Student: The target is a DUF2513 domain-containing protein from Bacilli, possibly just one domain of it: MITIGESFELFLETLKHSNPNVLTLSDELIEYYLLEGFAIEAPAYLSKFTLDRLSNEGIIDKEILGESKRLQSVYFLIDQMKVWDSPSIKKSSEWKEVFSLSDKICELVHKKWTDEEIEYLKTL

The starting design is a 64-residue minibinder: MKKLTDEEVLELSKKLIEVAMKYFKKKGDKKSLERAKLYTKFPDEELISAFGNVNIERLIKYFQ

A model of the two together, with the target as the first chain:
Amino acid sequence: MITIGESFELFLETLKHSNPNVLTLSDELIEYYLLEGFAIEAPAYLSKFTLDRLSNEGIIDKEILGESKRLQSVYFLIDQMKVWDSPSIKKSSEWKEVFSLSDKICELVHKKWTDEEIEYLKTL
Amino acid sequence: MKKLTDEEVLELSKKLIEVAMKYFKKKGDKKSLERAKLYTKFPDEELISAFGNVNIERLIKYFQ
Repeated sequence: MITIGESFELFLETLKHSNPNVLTLSDELIEYYLLEGFAIEAPAYLSKFTLDRLSNEGIIDKEILGESKRLQSVYFLIDQMKVWDSPSIKKSSEWKEVFSLSDKICELVHKKWTDEEIEYLKTL
Repeated sequence: MKKLTDEEVLELSKKLIEVAMKYFKKKGDKKSLERAKLYTKFPDEELISAFGNVNIERLIKYFQ
């Protein structure tokens, strides 16, 4: 059974791989983090199962939960689109929303928890 | 029709996990390999729920 700490770490890793800072990398790394990372991670690590566990433990609040659900909805939209390549990732309005939501969620997490608290929560 | 049964979703999800683990092992990306292994700790029902509306075949192709 996946632990609460593992769920939180994977949630954060999903957000890291969809962070707007990824766009500063080479096309190879952009594609690695998004096509081999975020693409497989988001369905599970932003799923209702994962988000409900984190919410029930008080690790994410209602605002983080809401933004995370919106990010998952945008994922399902782009999953059906032909935008899974480096040029599209850089230009698509839907990908811009992914990056904006990911950045906002990370900001909200760091408003709620210090870096030290985050590392402790990953151990649960 | 592109809608899959729960059994088909589960079968493809387990295939996806298998090909992803092989891919990350080949790349030497130990952290991504360990993260991919965590999918095996999800209940089957949660895999079906998570991947039921996802283009799993597209994802599998990225790892092959």

How does it sit on the target?

Tutor: All the structures and binding outcomes here are computed rather than measured. The binder has four helices. Its Leu16, Tyr39 and Phe63 gather around target Ile40, while its Tyr23 and Phe24 lie against target Tyr32 and Glu36. In a binder loop, Phe42 touches target Ile2, Ala44, Tyr45 and Phe49, and the binder's Pro43 also meets Phe49. Binder Arg35, Lys41 and Arg58 form salt bridges with target Glu13, Glu6 and Asp79, respectively.

Student: Each round mutates the best design so far, the parent sequence. How does Tyr23Trp change predicted binding?

Tutor: It leaves predicted binding about as it is. In the binder's first helix, tyrosine touches target Tyr32 and Glu36, whereas tryptophan keeps only Glu36. The larger ring brings no evident benefit, so Tyr23 stays.

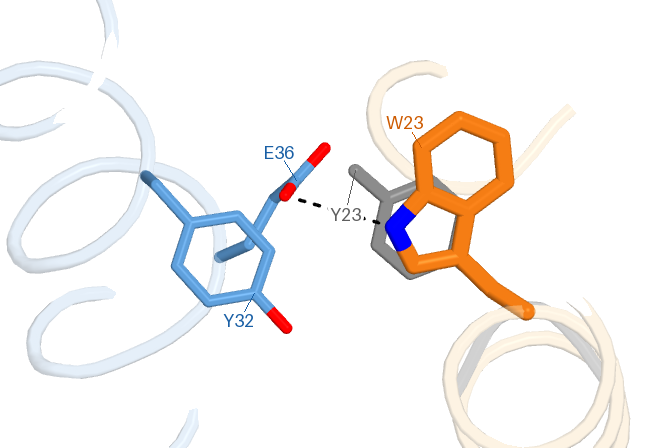
Tyr23Trp beside target Tyr32 and Glu36, with the old side chain gray, the new one orange and target residues blue. Throughout, dashed lines are the polar contacts of just the one model drawn; the text counts only contacts that most of the models share.

Student: Suppose I claim that Tyr62Arg is a better predicted binder than the parent sequence. Do you agree?

Tutor: I agree, it is predicted to bind better. Tyrosine in the fourth helix rests on target Leu35. Arginine keeps that contact and adds salt bridges to target Glu31 and Glu36. A long, flexible side chain may suit this acidic edge better than a ring, though one comparison cannot show that the charge is responsible. Arg62 is carried forward.

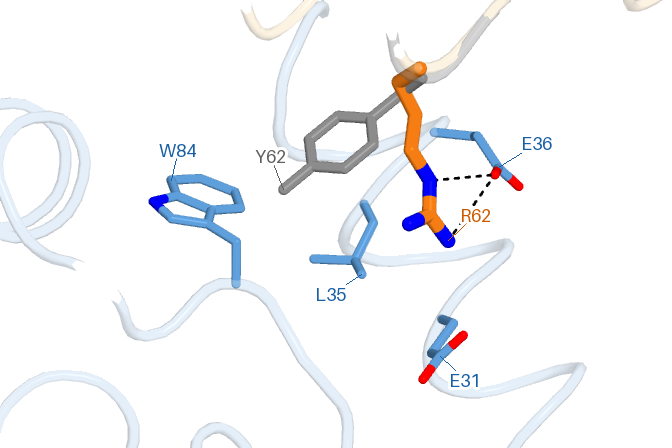
Tyr62Arg with target Glu31, Leu35, Glu36 and Trp84.

Student: Is Tyr39Leu an improvement on the parent sequence?

Tutor: Yes, a predicted improvement. This second-helix tyrosine touches target Ile40, Ala44 and Tyr45 and hydrogen bonds to the backbone of Ile40 and Glu41. Leucine retains only the packing on Ile40 and Tyr45, while binder Phe51 picks up Ala44. Those hydrogen bonds appear dispensable, but the contacts do not clearly explain the gain. Leu39 joins the parent sequence.

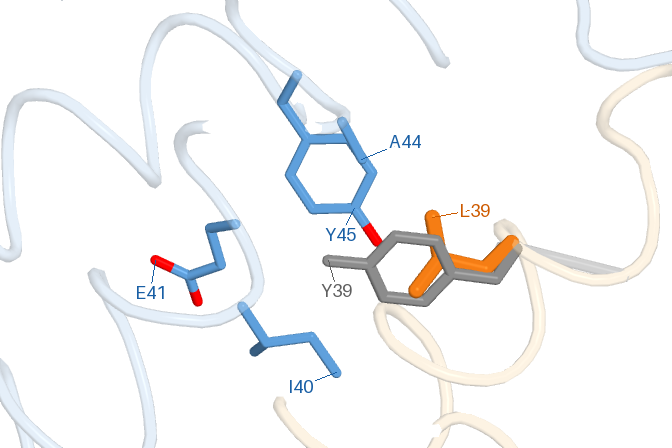
Tyr39Leu with target Ile40, Glu41, Ala44 and Tyr45.

Student: How would you characterise the effect of Val54Ile?

Tutor: Neutral, with predicted binding much the same. Valine, in the loop before the fourth helix, sits against target Pro43 and Phe76. Isoleucine also reaches target Asp79, but binder Phe51 loses Ala44. Either branched side chain seems adequate for this nonpolar spot, and Val54 remains.

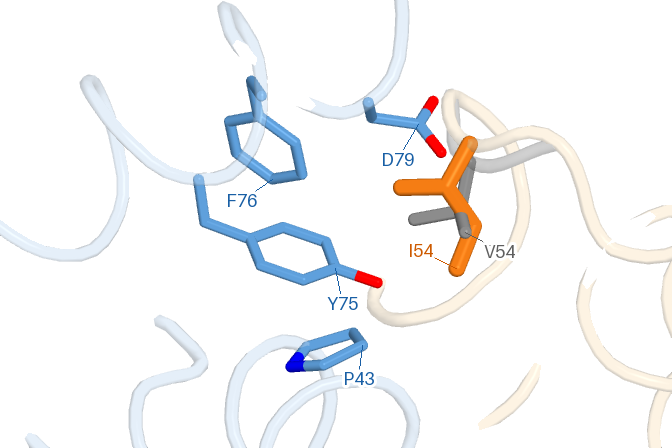
Val54Ile with target Pro43, Tyr75, Phe76 and Asp79.

Student: Does Asn55Leu hurt binding?

Tutor: No, predicted binding is essentially unchanged. This loop residue hydrogen bonds to target Asp79 through its own backbone, which leucine can do equally well. Leucine adds packing on target Asp79 and Gln80, while binder Lys41 loses its salt bridge to target Glu6. With no net gain, Asn55 is kept.

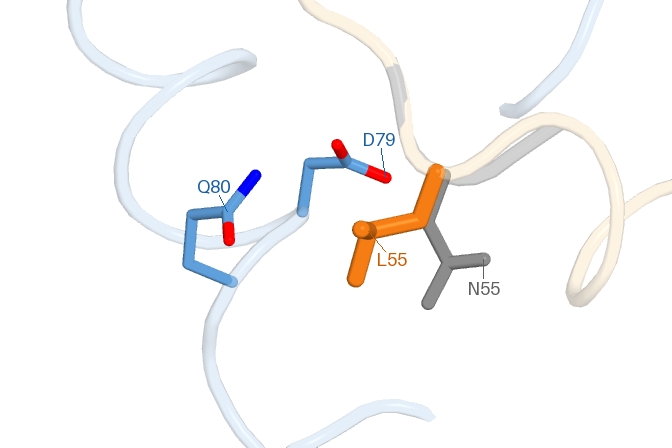
Asn55Leu with target Asp79 and Gln80.

Student: Up, down or flat: binding after Glu46Ile?

Tutor: Flat, by prediction. Both side chains lean from the third helix onto target Phe49, and with isoleucine the binder's Pro43 loses touch with that ring. Simply making this position hydrophobic does not seem to help, so the parent sequence stands.

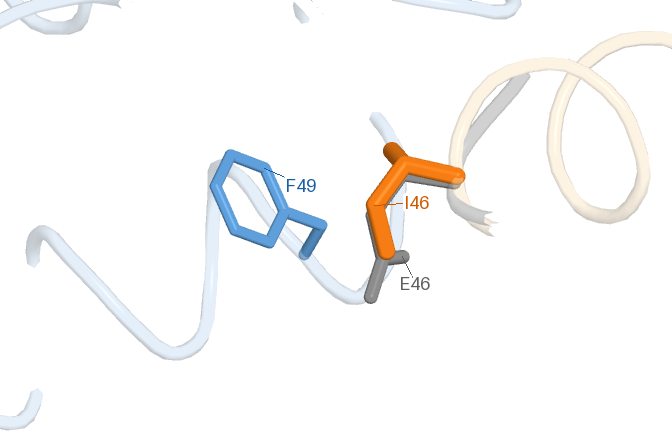
Glu46Ile beside target Phe49.

Student: What does Arg35Glu do to binding?

Tutor: It leaves predicted binding about level. Arginine in the second helix forms a salt bridge with target Glu13. Glutamate instead puts negative charge near target Glu13 and Glu41, yet preserves the packing on Leu10 and Glu13 and the backbone hydrogen bond to Tyr45. The salt bridge may be worth little, as is common where water competes for the charges. Arg35 stays.

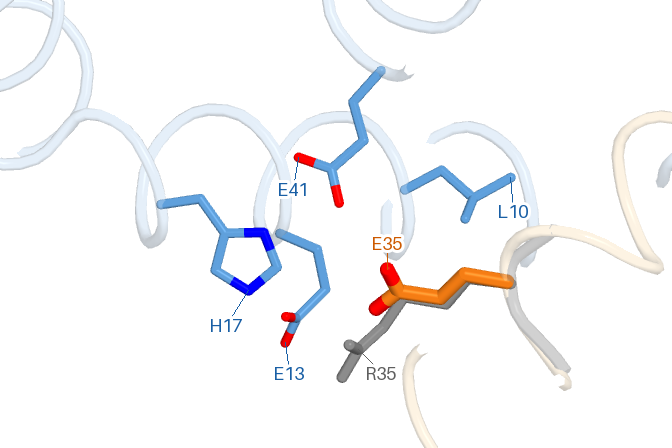
Arg35Glu with target Leu10, Glu13, His17 and Glu41.

Student: Agree or disagree: Arg62Glu outdoes the parent sequence in the predictions?

Tutor: Disagree; the two are predicted to bind about equally. Glutamate trades the salt bridge with target Glu36 for a like-charge approach, while still lying on target Leu35. So positive charge alone is unlikely to explain the earlier gain over tyrosine, and a flexible polar side chain may be what matters. Arg62 is retained.

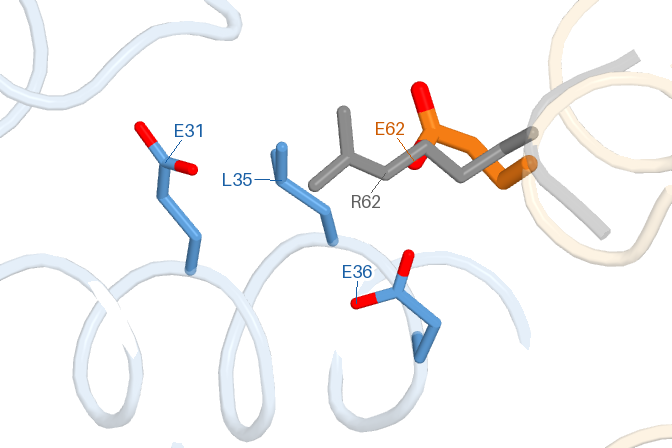
Arg62Glu with target Glu31, Leu35 and Glu36.

Student: Does Asn53Arg improve on the parent sequence?

Tutor: No, it is predicted to be on par. The loop asparagine only grazes target Phe76 and Asp79. Arginine settles against Phe76 but forms no salt bridge with Asp79. The added contact seems too peripheral to matter, and the mutation is dropped.

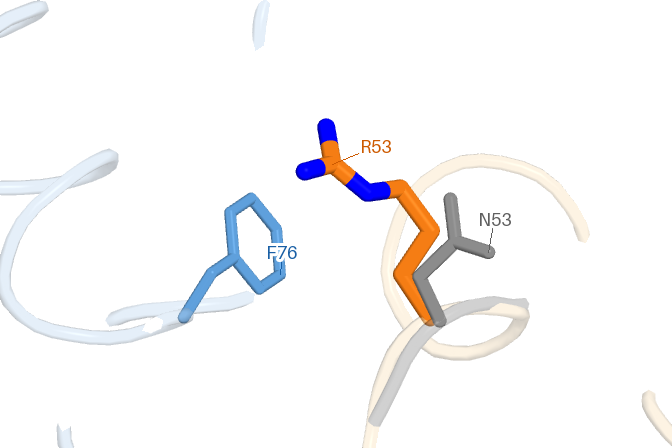
Asn53Arg beside target Phe76.

Student: How would you describe the effect of Phe24Pro?

Tutor: Unfavourable: predicted binding suffers. Phenylalanine rests on target Tyr32, whereas proline makes no lasting contact. Binder Tyr23 also loses Tyr32, and binder Leu39 loses target Ile40. Proline lacks the amide hydrogen needed for helical hydrogen bonding, so it probably disturbs the first helix as well as removing an aromatic contact. Phe24 stays.

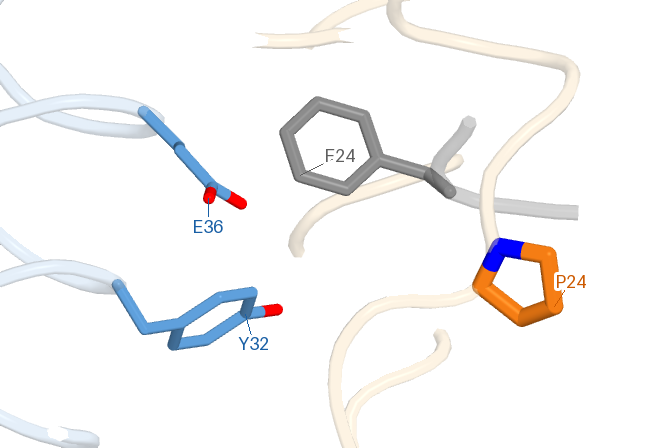
Phe24Pro with target Tyr32 and Glu36.

Student: Is Phe24Tyr harmful to binding?

Tutor: No, predicted binding hardly moves. Tyrosine preserves the packing on target Tyr32 and adds a hydrogen bond to the backbone of target Glu36. The ring seems to do the useful work, with the hydroxyl perhaps just exchanging water for a protein partner. The parent sequence is unchanged.

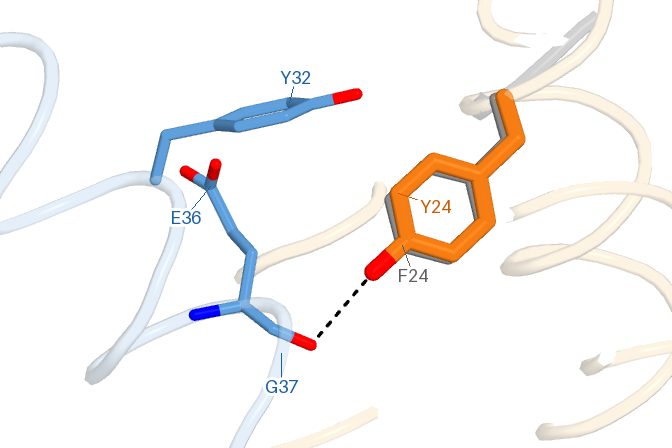
Phe24Tyr with target Tyr32, Glu36 and Gly37.

Student: Up, down or flat for Phe42Leu, Glu46Lys and Ala50Gln together?

Tutor: Down, and far down, in the prediction. Binder Phe42 spans target Ile2, Ala44, Tyr45 and Phe49, but leucine reaches only Ile2. In the third helix, Lys46 still touches target Phe49, and Gln50 goes beyond alanine's glancing contact to pack on target Ala44 and hydrogen bond to Ser47. Binder Pro43 loses target Met1 and Phe49. Losing the ring is a plausible cause, but no mutation is isolated, and none is kept.

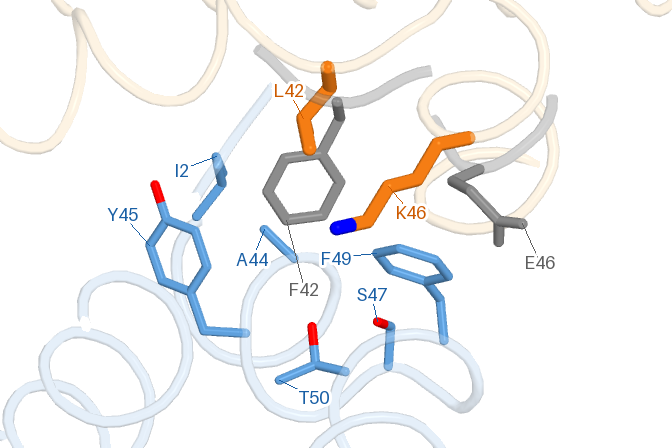
Phe42Leu and Glu46Lys with target Ile2, Ala44, Tyr45, Ser47, Phe49 and Thr50.

Student: How does Glu46Gln alone change binding?

Tutor: It boosts predicted binding. Glutamine touches target Phe49 just as glutamate does. Elsewhere, binder Lys41 gains a backbone-to-backbone hydrogen bond with target Met1 and loses its salt bridge to Glu6. Since isoleucine also removes the charge without helping, a neutral but polar side chain may be preferred, though the local contact does not show why. Gln46 is carried forward.

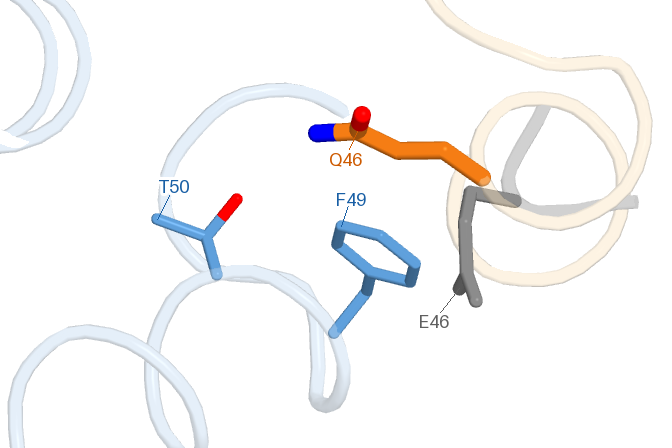
Glu46Gln with target Phe49 and Thr50.

Student: My claim is that Leu39Phe is a better predicted binder than the parent sequence. Do you agree?

Tutor: I disagree; it is predicted to bind worse. Phenylalanine adds target Ala44 to leucine's contacts with Ile40 and Tyr45. However, binder Leu38 loses target Glu6, and binder Val54 loses target Pro43. In this parent sequence, the larger side chain may be accommodated at the expense of other packing. Leu39 stays for this round.

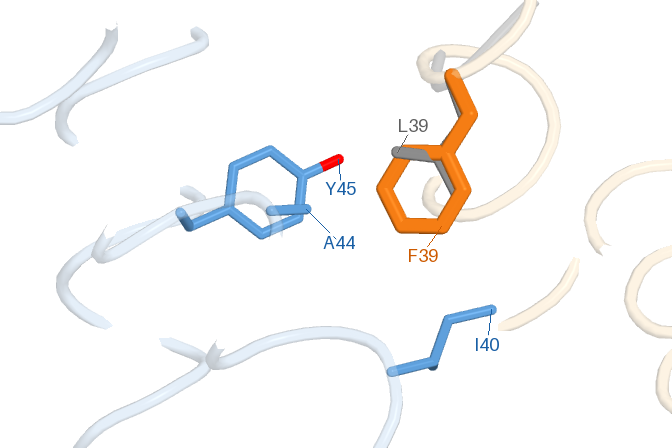
Leu39Phe with target Ile40, Ala44 and Tyr45.

Student: Is Ala20Leu an advance on the parent sequence?

Tutor: Yes, it is predicted to bind better. Alanine in the first helix hardly reaches target Ile40, while leucine packs against it, probably filling a nonpolar gap. The surroundings adjust too: binder Tyr23, Phe24 and Lys27 stop packing on target Tyr32, binder Ser32 hydrogen bonds to it, and Lys27 pairs with target Glu36. Leu20 enters the parent sequence.

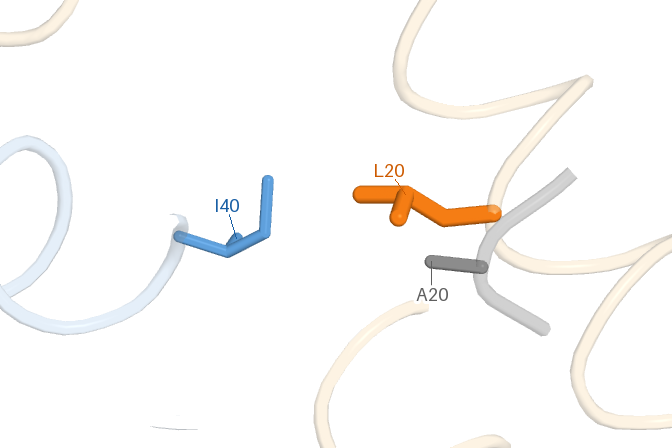
Ala20Leu beside target Ile40.

Student: What is the combined effect of Lys41Ile, Phe42Ile and Ala50Glu?

Tutor: Strongly unfavourable: predicted binding falls a long way. Binder Ile41 keeps target Ile2 but lacks the backbone hydrogen bond to Met1. Ile42 gives up all of phenylalanine's contacts, with target Ile2, Ala44 and Tyr45. Glu50 gains packing on target Ala44 and a hydrogen bond to Ser47. Both triple mutants so far remove Phe42 and enlarge Ala50, so either change could contribute. All three mutations are discarded.

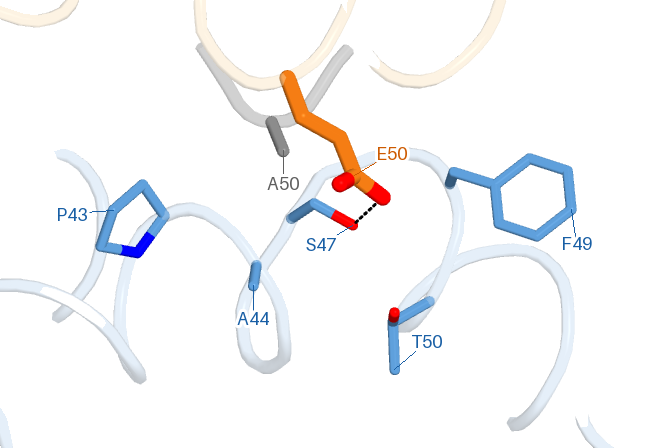
Ala50Glu with target Pro43, Ala44, Ser47, Phe49 and Thr50.

Student: Do Phe24Trp, Leu39Phe and Glu57Phe together hurt binding?

Tutor: No, they are predicted to help. Binder Trp24 touches target Tyr32 and Glu36, where phenylalanine now touches only Glu36. Phe39 covers target Ile40, Ala44 and Tyr45, where leucine now holds only Tyr45. Position 57, in the fourth helix, has no stable target contact either way. Leu39Phe alone is unfavourable in an earlier parent sequence, so its effect may depend on its neighbours, or the other mutations may outweigh it. All three are carried forward, with no way to divide the credit.

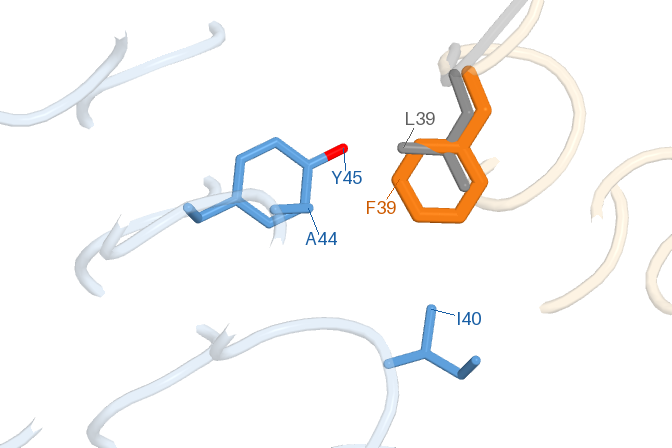
Leu39Phe with target Ile40, Ala44 and Tyr45.

Student: Binding after Pro43Met: up, down or flat?

Tutor: Down, by a large predicted margin. The binder's loop proline touches target Met1 and Phe49, and methionine holds neither. The whole binder shifts, with its Leu16 leaving target Ile40 and its Asp29 and Ser32 losing hydrogen bonds to target Tyr32. Proline restricts the backbone, so it probably holds this loop in a shape that fits the target. Pro43 stays.

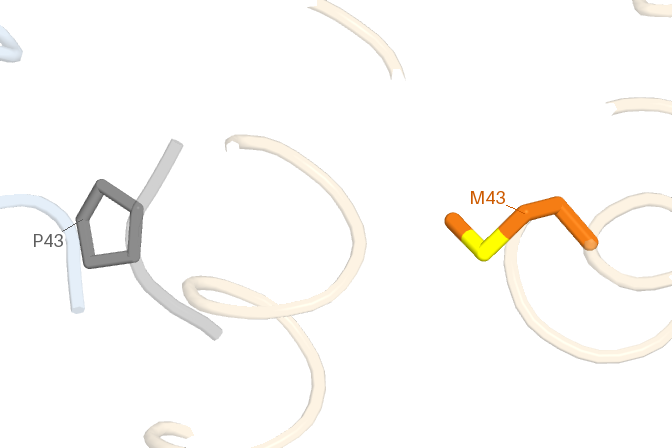
Pro43Met, with the old binder laid onto the new pose and no target residue close enough to be drawn.

Student: How does Leu59Ile alter binding?

Tutor: It leaves predicted binding roughly as it is. Leucine in the fourth helix contacts target Ala39 and Ile40, and isoleucine keeps only Ile40. Binder Phe51 gains Ile40 as binder Leu16 loses it, which suggests a reshuffling of similar nonpolar contacts. Leu59 is kept.

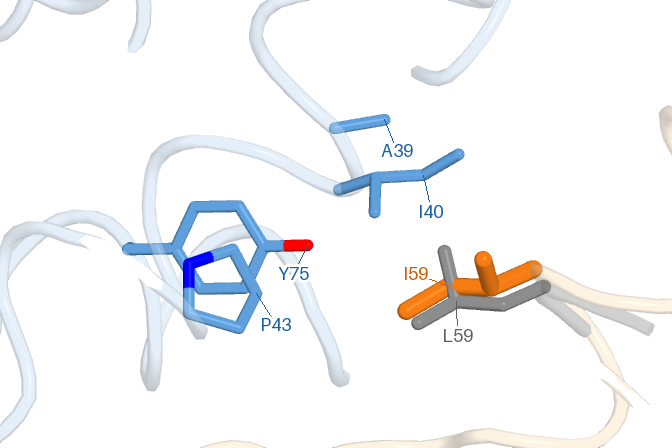
Leu59Ile with target Ala39, Ile40, Pro43 and Tyr75.

Student: Which design comes out best overall?

Tutor: The one carrying Ala20Leu, Phe24Trp, Tyr39Phe, Glu46Gln, Glu57Phe and Tyr62Arg relative to the start. It is predicted to bind far better than the starting design, and its interface is modelled with confidence.

Its sequence is: MKKLTDEEVLELSKKLIEVLMKYWKKKGDKKSLERAKLFTKFPDEQLISAFGNVNIFRLIKRFQ

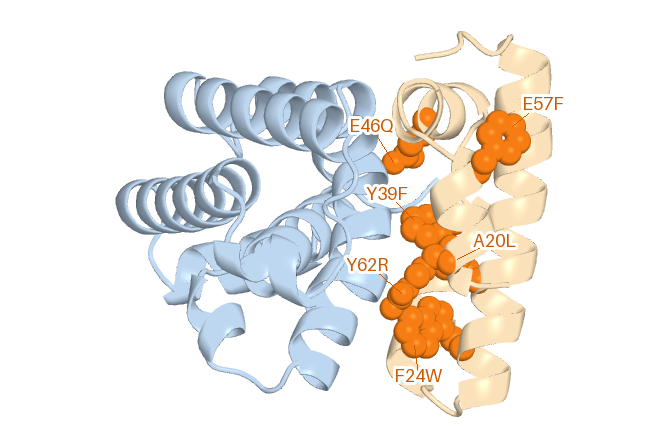
The final complex, with the target pale blue, the binder pale orange and side chains that differ from the start as orange spheres.

Student: So what does this target want from a binder?

Tutor: The predictions favour nonpolar side chains around target Ile40, supplied by binder Leu16, Leu20, Phe39, Leu59 and Phe63. Leucine beats alanine at 20, while the choice between leucine and phenylalanine at 39 may depend on context. They also favour an aromatic residue at binder position 24, facing target Tyr32 and Glu36. In the binder's loop, they support keeping Pro43 against target Met1 and Phe49 and, less conclusively, Phe42 across target Ile2, Ala44 and Tyr45.

Toward the edges, they prefer glutamine at binder position 46 and a flexible, charged side chain at 62. Binder Val54 meets target Pro43 and Phe76, and binder Arg58 pairs with target Asp79, although that arginine is never varied. Charge reversal at 35 or 62 makes little predicted difference, as do extra contacts from 53, 54 or 55.

The predictions argue against proline at binder position 24, against giving up the binder's Pro43, and against combinations that shrink Phe42 while enlarging Ala50.